Substitutions in a minibinder against the bacterial molybdopterin synthase catalytic subunit

The target was the bacterial molybdopterin synthase catalytic subunit, with this sequence: MIALTADPIDFSSAYHYLQTDEAGAIDFFFGVVRNNTQKRDVQQLDYEAYGPMAVREMQKIADEACRRWNVLRYVIIHRTGVLRIGEMAVLIGVATPHRDAAFEATRYIIDTIKQTVPIWKKERFTDGEVWVNATP

The starting minibinder had this sequence: SAEEIARENAEAEARVFKQFVLLKRGNASREEVLGVFRELKEIESRYPNMTPDLKGFLSHTREMAAQRMRELAEEAAQ

The two are predicted to dock like this:
């Protein structure tokens, strides 16, 4: 399951989707908006994406993860739009028979998303400055 | 034709994406960044019928190149 959404990410639905009788491990990564870029207070983040390519690139990443590891089910959900401190920007979930594959596939997915997927954020600080951050 | 415009947009998209990935490494040299600026300008000239979303992606990629140039200037001043 791969999605870009402006809506808050529904963790409970993702968890239920990942459950199978054969899954002995489910691993999650949550990317959460935090306050602390360069010792300045972040007011908000605006996540933008080049949507059609972002979805295709996330699909390629998921397909490669399934080729390299015994991935039973996966979830990749990235949020778009304006987020506040503490909101979840990205949810990755991987279900596998055994834990090592779950950890390795999850790490591969998030690291590769940050390197190749055209999703980016703008940070707005309390002093009004904004700059583009190339890392989701 | 609609088919030709779609093909041109796919070509432009691939070229912009290549520059985007280069910049995502975070360590592009000054020469590489100057190459990005030249390539993005050539893409705009070659593909005048880019979709608004693709133009936005190109514009963002140019902003990334500009940010990397500022980082390089700061590194040189240290």
């Amino acid at each position: 399951m791969i999605a870009l959404t402006a809506d808050p990410i529904d963790f409970s639905s993702a968890y239920h989707y990942l459950q199978t009788d054969e899954a002995g491990a489910i691993d999650f990564f949550f990317g959460v908006v935090r306050n602390n870029t360069q010792k300045r207070d972040v007011q908000q983040l605006d996540y933008e994406a080049y949507g059609p390519m972002a979805v295709r690139e996330m699909q390629k990443i998921a397909d490669e993860a399934c080729r390299r590891w015994n991935v039973l089910r996966y979830v990749i959900i990235h949020r778009t739009g304006v987020l506040r401190i503490g909101e979840m920007a990205v949810l990755i979930g991987v279900a596998t028979p055994h834990r090592d594959a779950a950890f390795e596939a999850t790490r591969y997915i998030i690291d590769t998303i940050k390197q190749t997927v055209p999703i980016w954020k703008k940070e707005r600080f309390t002093d009004g400055e904004v700059w583009v951050n190339a890392t989701p | 034709s609609a088919e030709e415009i779609a093909r041109e947009n796919a070509e432009a998209e691939a070229r912009v994406f290549k520059q985007f990935v280069l910049l995502k490494r975070g360590n592009a040299s000054r020469e590489e960044v100057l190459g990005v600026f030249r390539e993005l300008k050539e893409i705009e000239s070659r593909y005048p019928n880019m979709t608004p979303d693709l133009k936005g992606f190109l514009s963002h990629t140019r902003e990334m190149a500009a940010q990397r140039m500022r980082e390089l200037a700061e590194e040189a001043a240290q």

All structures and binding effects described here were computed predictions, not measurements.

The first step, His60 to Gly in the binder's third helix, gave a predicted gain in affinity. The histidine had rested against target Trp120 and Val132, whereas glycine only grazed Trp120. Meanwhile binder Phe20 reached that tryptophan, and binder Glu63 formed a salt bridge with target Lys122, though it also came near the like charge of target Glu48. Binder Phe17 lost target Glu57, and binder Phe57 lost target Met53. Removing the side chain may have let its neighbours settle more favorably around the target's strands. This variant became the working design.

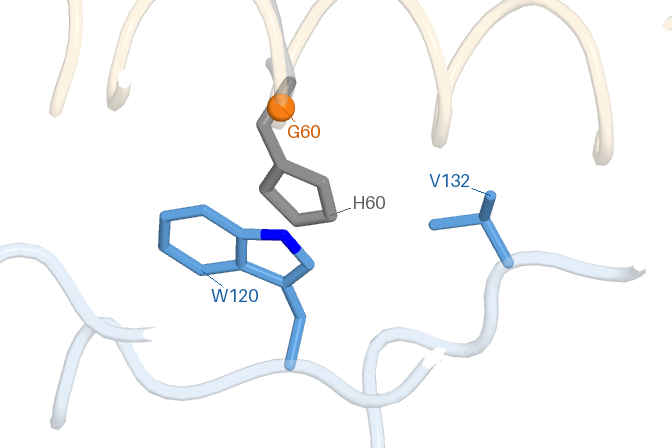
His60 to Gly beside target Trp120 and Val132, with the old side chain in gray, the new residue in orange and target residues in blue. These views use one predicted model apiece and draw its polar contacts as dashes; only those that persist from model to model count as bonds in the text.

Ala28 to Gly, in a binder loop, was expected to leave the complex about as strong as before. Neither residue made a lasting contact with the target, and the only difference was some added packing of binder Lys24 against target Lys114. The working design kept Ala28.

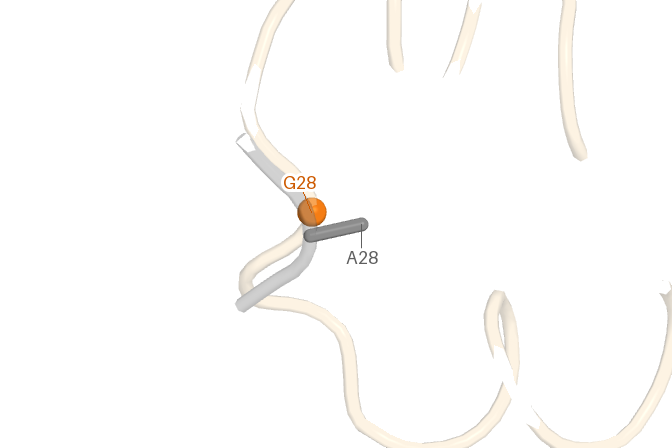
Ala28 to Gly, with no target residue near enough to be drawn.

Given Gln67 to Trp in the third helix, the binder was predicted to bind much as it had. Glutamine had lain against target Trp131 and Val132, but the larger indole engaged only Val132, and binder Lys24 stopped packing against target Ala134. The extra bulk apparently found nothing useful to cover, and it was not carried forward.

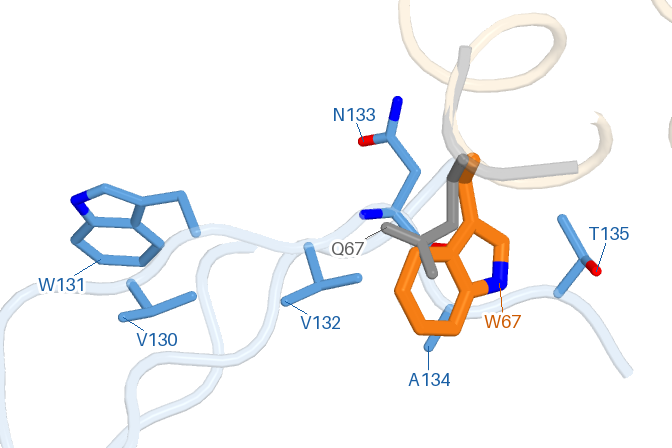
Gln67 to Trp beside the target segment from Val130 to Thr135.

With Gly60 to Trp swapped in, the modelled binder ended up weaker than the working design. Tryptophan spread across target Trp120, Lys122, Val132, Asn133 and Ala134, while binder Phe17 and Lys24 picked up target Glu57 and Pro136, respectively. However, binder Phe20 came off target Trp120, and the salt bridge from binder Glu63 to target Lys122 broke. Both had also been absent with histidine here, which suggested that a bulky residue at position 60 made its own contacts at the expense of better ones nearby. Glycine stayed.

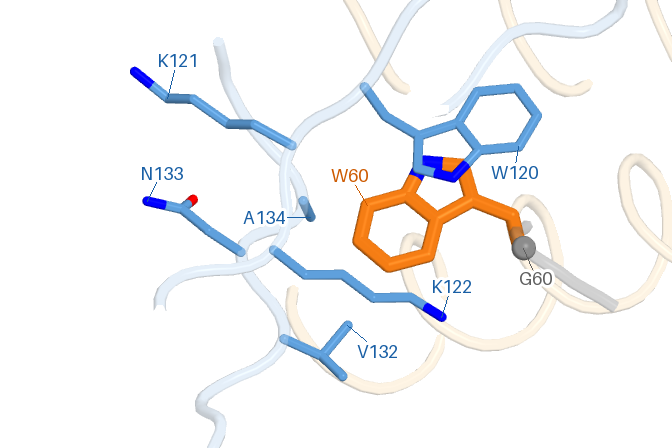
Gly60 to Trp among target Trp120, Lys122, Val132, Asn133 and Ala134.

For Asp53 to Ile, also in the third helix, predicted binding went down. Both side chains leaned on target Tyr50 and no other contact changed, so the contacts did not explain the loss. The aspartate was retained.

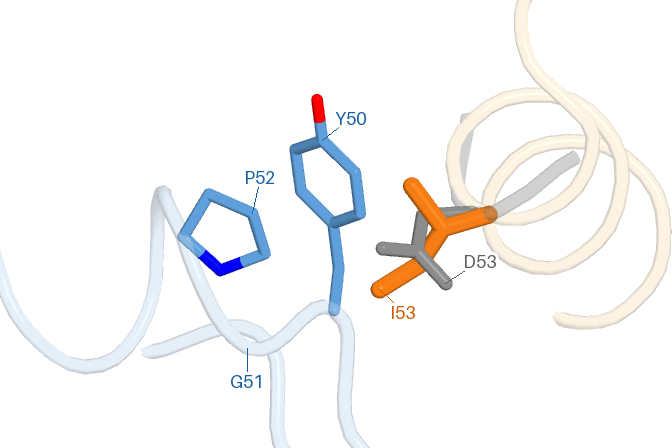
Asp53 to Ile next to target Tyr50, Gly51 and Pro52.

The Lys24 to Tyr variant, in the first helix, showed a large loss in computed affinity. Lysine had hydrogen bonded to the target backbone at Lys114 and Ala134 while lying against Gln115 and Ala134. Tyrosine kept the bond to target Lys114 and extended its packing to Lys114 and Thr135, but gave up the bond to Ala134. A flexible amine can donate to several backbone carbonyls at once, and a hydroxyl on a rigid ring was probably a poor replacement. Lys24 remained.

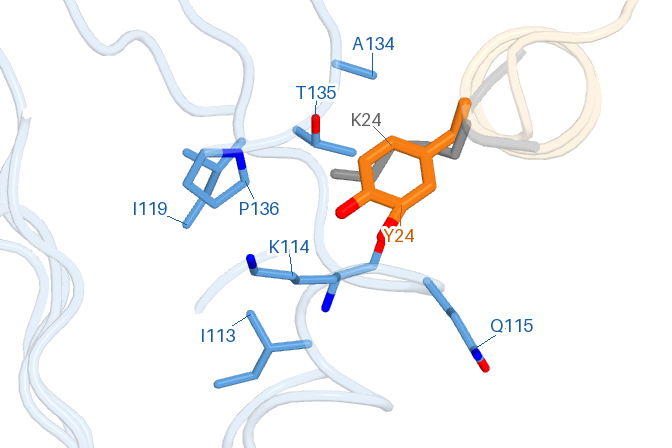
Lys24 to Tyr with target Lys114, Gln115, Ala134 and Thr135.

Glu63 to Arg, in the third helix, was expected to weaken the complex severely. Glutamate had paired with target Lys122 and touched Val132 while sitting close to Glu48. Arginine instead paired with target Glu48 and lay against Trp131. Binder Phe17, Phe20 and Phe57 gained contacts, but binder Lys24 and Met64 both lost their packing against target Ala134, and binder Gln67 left target Trp131. Relieving the repulsion seemed not to repay the lost lysine pairing and the looser hold on the target's C-terminal stretch. The working design kept Glu63.

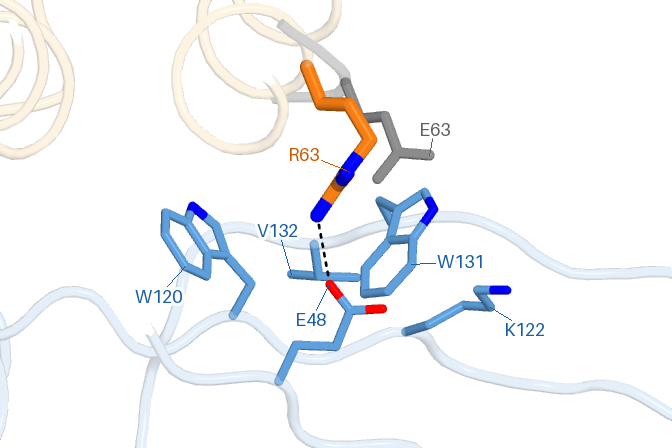
Glu63 to Arg among target Glu48, Trp120, Lys122, Trp131 and Val132.

When the first helix was given Phe20 to Tyr, the binder was predicted to bind worse. Phenylalanine had covered target Val117, Pro118 and Trp120. Tyrosine added hydrogen bonds to the target backbone at Val117 and Ile119 but no longer reached Trp120. Binder Lys24 also let go of target Ala134, and binder Glu63 of target Val132. Accommodating the hydroxyl may have displaced the ring and its surroundings, at a cost the new bonds did not recover. Phe20 was kept.

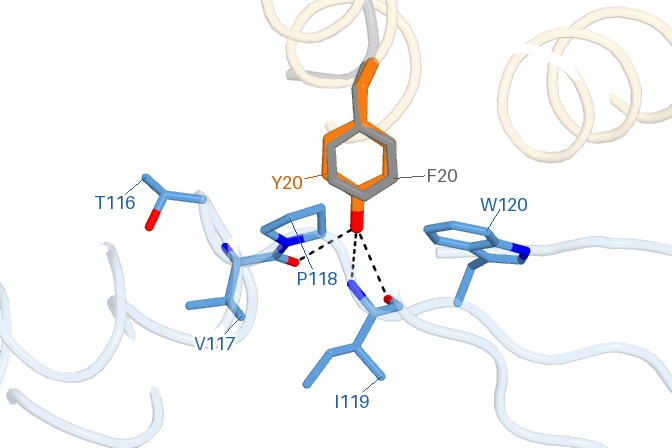
Phe20 to Tyr against the target segment from Thr116 to Trp120.

Swapping in Met64 to Leu, in the third helix, left predicted binding level with the working design. Methionine had touched target Trp120 and Ala134, and leucine kept both while adding Val132 and Asn133. Either medium-sized hydrophobic side chain appeared to fill the space adequately. With no clear advantage to leucine, methionine stayed.

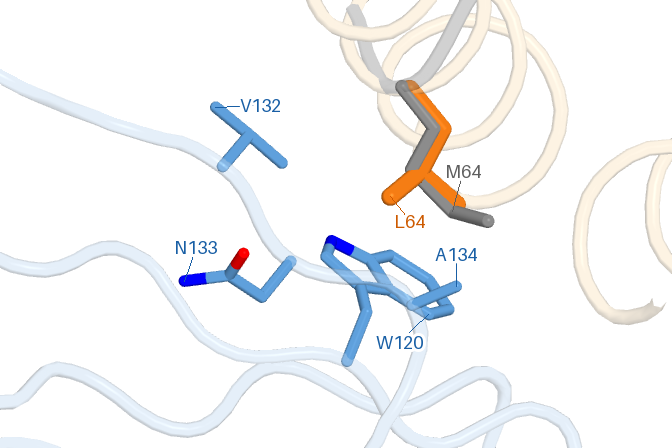
Met64 to Leu with target Trp120, Val132, Asn133 and Ala134.

For Met64 to Trp, computed binding fell sharply. The indole still met target Trp120 but exchanged Ala134 for Pro136. Binder Lys24 likewise shifted to target Pro136, losing its packing and hydrogen bond at Ala134. Binder Phe20 lost target Trp120, although binder Gln67 gained target Asn133. A space that accepted methionine or leucine was probably too small for tryptophan, and the substitution was dropped.

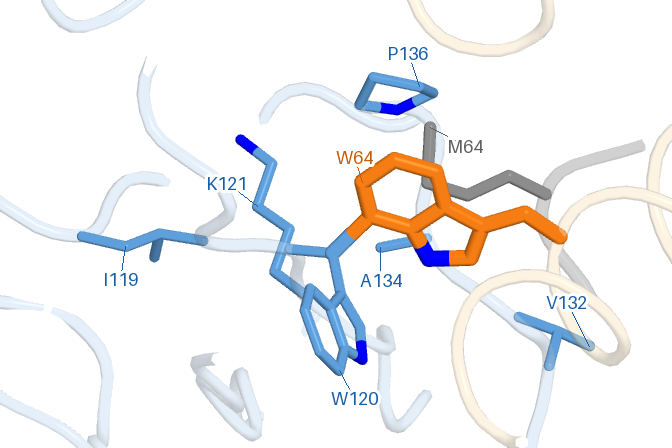
Met64 to Trp with target Trp120, Val132, Ala134 and Pro136.

The next step, Glu13 to Tyr in the first helix, brought a large predicted loss in affinity. Glutamate had hydrogen bonded to target Tyr50, rested against Tyr50 and Met53, and formed a salt bridge with Arg56. The variant could not be placed reliably on the target, so there were no new contacts to read. Losing the charge that complemented the arginine was a plausible cause, as was the added bulk. Glu13 remained.

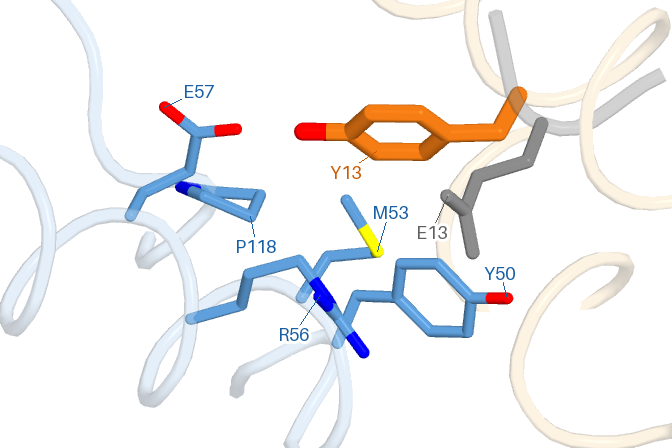
Glu13 to Tyr near target Tyr50, Met53 and Arg56.

Phe57 to Met, in the binder's third helix, was expected to make the complex much weaker. Methionine touched the same target residues as the ring had: Tyr50, Pro118 and Trp120. Farther away, binder Lys24 traded its hold on target Ala134 for packing against Pro136, and binder Gln67 lost target Trp131. A flat, rigid ring presumably fitted among the target's aromatic and proline rings better than a flexible thioether did. The phenylalanine was retained.

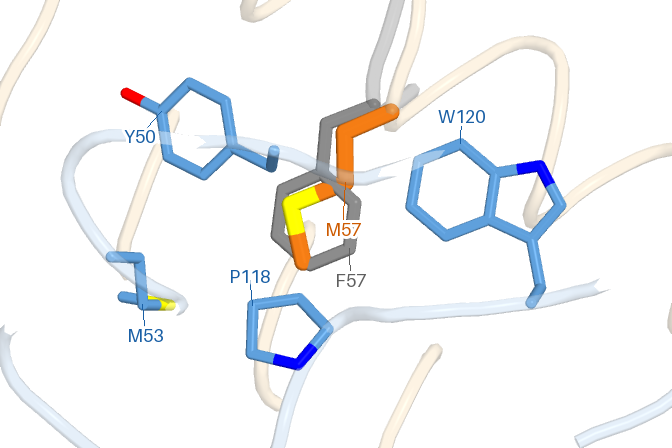
Phe57 to Met among target Tyr50, Met53, Pro118 and Trp120.

Given Gln67 to Met, the binder was predicted to bind better. Methionine preserved the contacts with target Trp131 and Val132 and added Ala134, while binder Arg70 formed a salt bridge with target Glu129. This largely nonpolar patch seemed to suit a slender hydrophobic chain more than either the polar amide or the broad indole tried earlier. Met67 joined Gly60 in the working design.

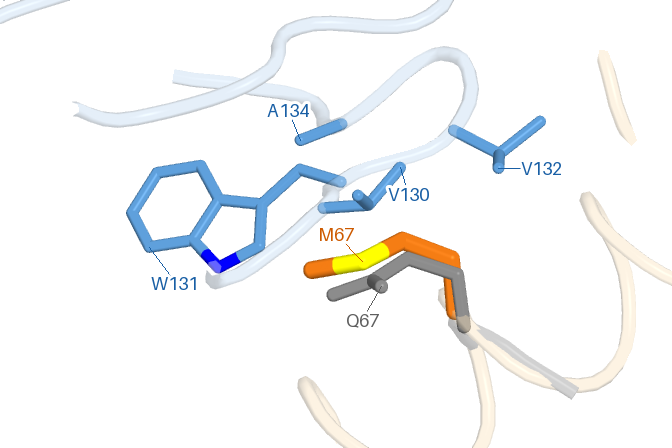
Gln67 to Met beside target Val130, Trp131, Val132 and Ala134.

With Ser45 to Ala swapped into the second helix, modelled binding ended up about the same as for the new working design. Neither serine nor alanine engaged the target in any sustained way, and the interface contacts were unaltered. Ser45 stayed.

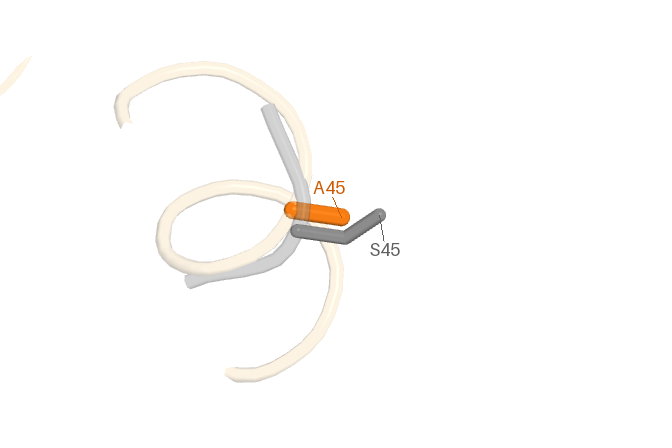
Ser45 to Ala, with no target residue close enough to appear.

For Phe17 to Ile, in the first helix, predicted binding dropped. The ring had lain across target Met53 and Glu57, whereas isoleucine touched target Met53 and Pro118. The shorter, beta-branched side chain may have matched this surface less well than a flat ring, and it was not carried forward.

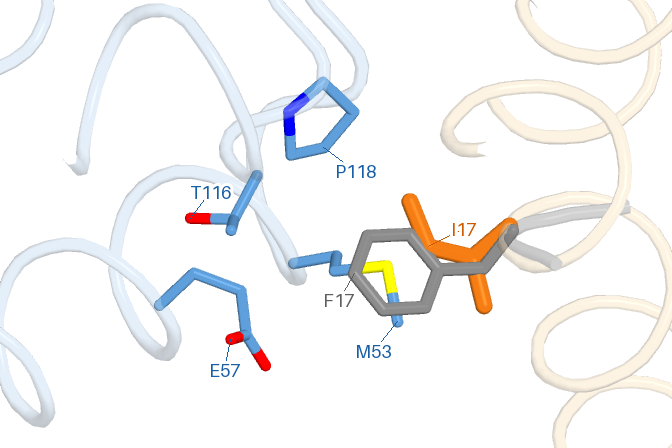
Phe17 to Ile with target Met53, Glu57, Thr116 and Pro118.

The Leu54 to Tyr variant, in the third helix, showed a steep loss in computed affinity. Leucine had sat against target Tyr50, and with tyrosine no trustworthy arrangement of the complex emerged. Crowding by the longer side chain was a reasonable guess, though there were no reliable contacts to check it against. The working design kept Leu54.

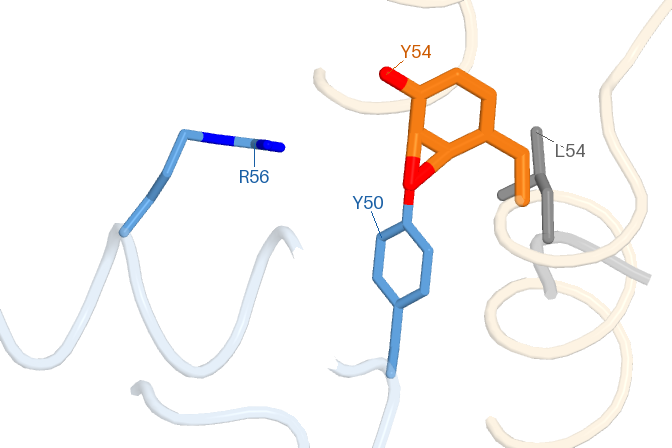
Leu54 to Tyr near target Tyr50 and Arg56.

Phe57 to Met, now tried with Met67 present in the binder, was again expected to weaken the complex greatly. Methionine once more kept target Tyr50, Pro118 and Trp120 as neighbours, and this time nothing changed elsewhere. That pointed to the fit of the ring itself, more than the distant shifts seen before, as the likely reason for both losses. Phe57 remained.

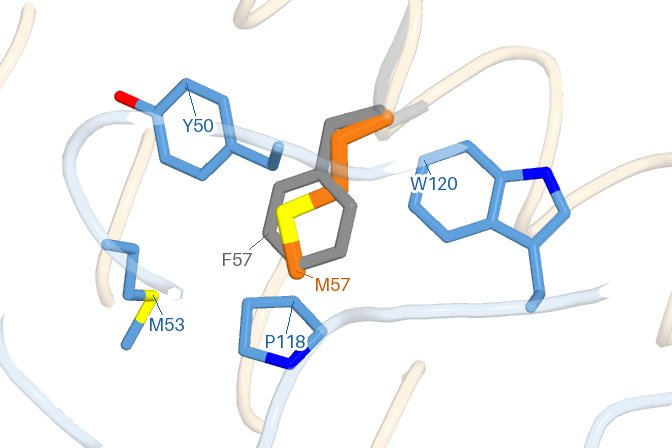
Phe57 to Met in the Met67 binder, among target Tyr50, Met53, Pro118 and Trp120.

When the binder was given Phe17 to His, it was predicted to bind more tightly. Histidine stayed against target Met53, gave up target Glu57, and hydrogen bonded to the backbone of target Thr116. The imidazole probably benefited from being flat while offering a polar group that neither phenylalanine nor isoleucine had. His17 was taken into the working design.

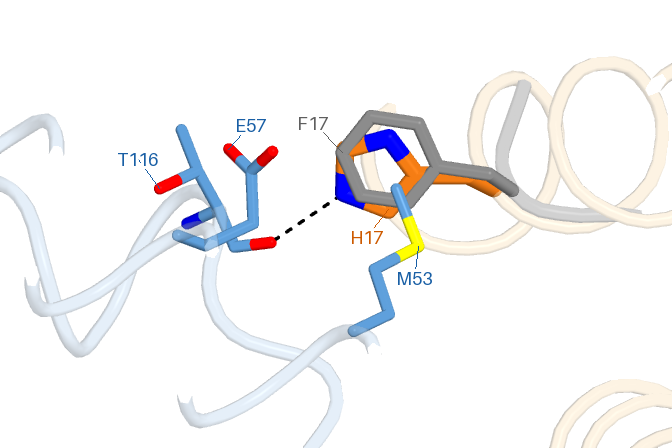
Phe17 to His with target Met53, Glu57 and Thr116.

The best design of the series thus combined His60 to Gly, Gln67 to Met and Phe17 to His. It was predicted to bind far better than the starting design, and its interface was modelled with confidence.

Its sequence was: SAEEIARENAEAEARVHKQFVLLKRGNASREEVLGVFRELKEIESRYPNMTPDLKGFLSGTREMAAMRMRELAEEAAQ

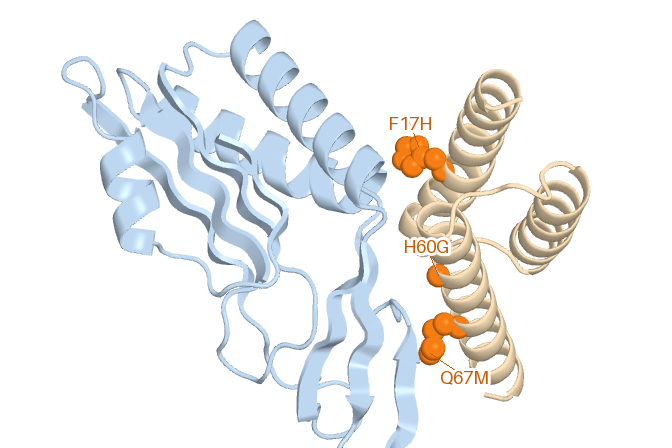
The whole final complex, with the target in pale blue, the binder in pale orange and the side chains that differ from the start as orange spheres.

For a binder to this target, the predictions favored a closely fitted hydrophobic centre over target Tyr50, Pro118 and Trp120. On the binder, that meant phenylalanines at 20 and 57, leucine at 54, and methionine or leucine at 64. Glycine at 60 appeared to leave room for this packing, and methionine at 67 extended it across target Trp131, Val132 and Ala134.

Around that centre they favored polar side chains with specific partners: binder Glu13 for target Tyr50 and Arg56, binder His17 for the target backbone at Thr116, binder Lys24 for the target backbone at Lys114, and binder Glu63 for target Lys122. The small changes at binder positions 28 and 45, outside the interface, made little predicted difference.

The predictions argued against bulky rings at binder positions 60 and 64, tyrosine at 13, 20, 24 or 54, isoleucine at 17 or 53, methionine at 57 and arginine at 63. Several of these made new contacts and still fared worse, so an added contact was worth judging by what it displaced, especially around target Trp120 and Ala134.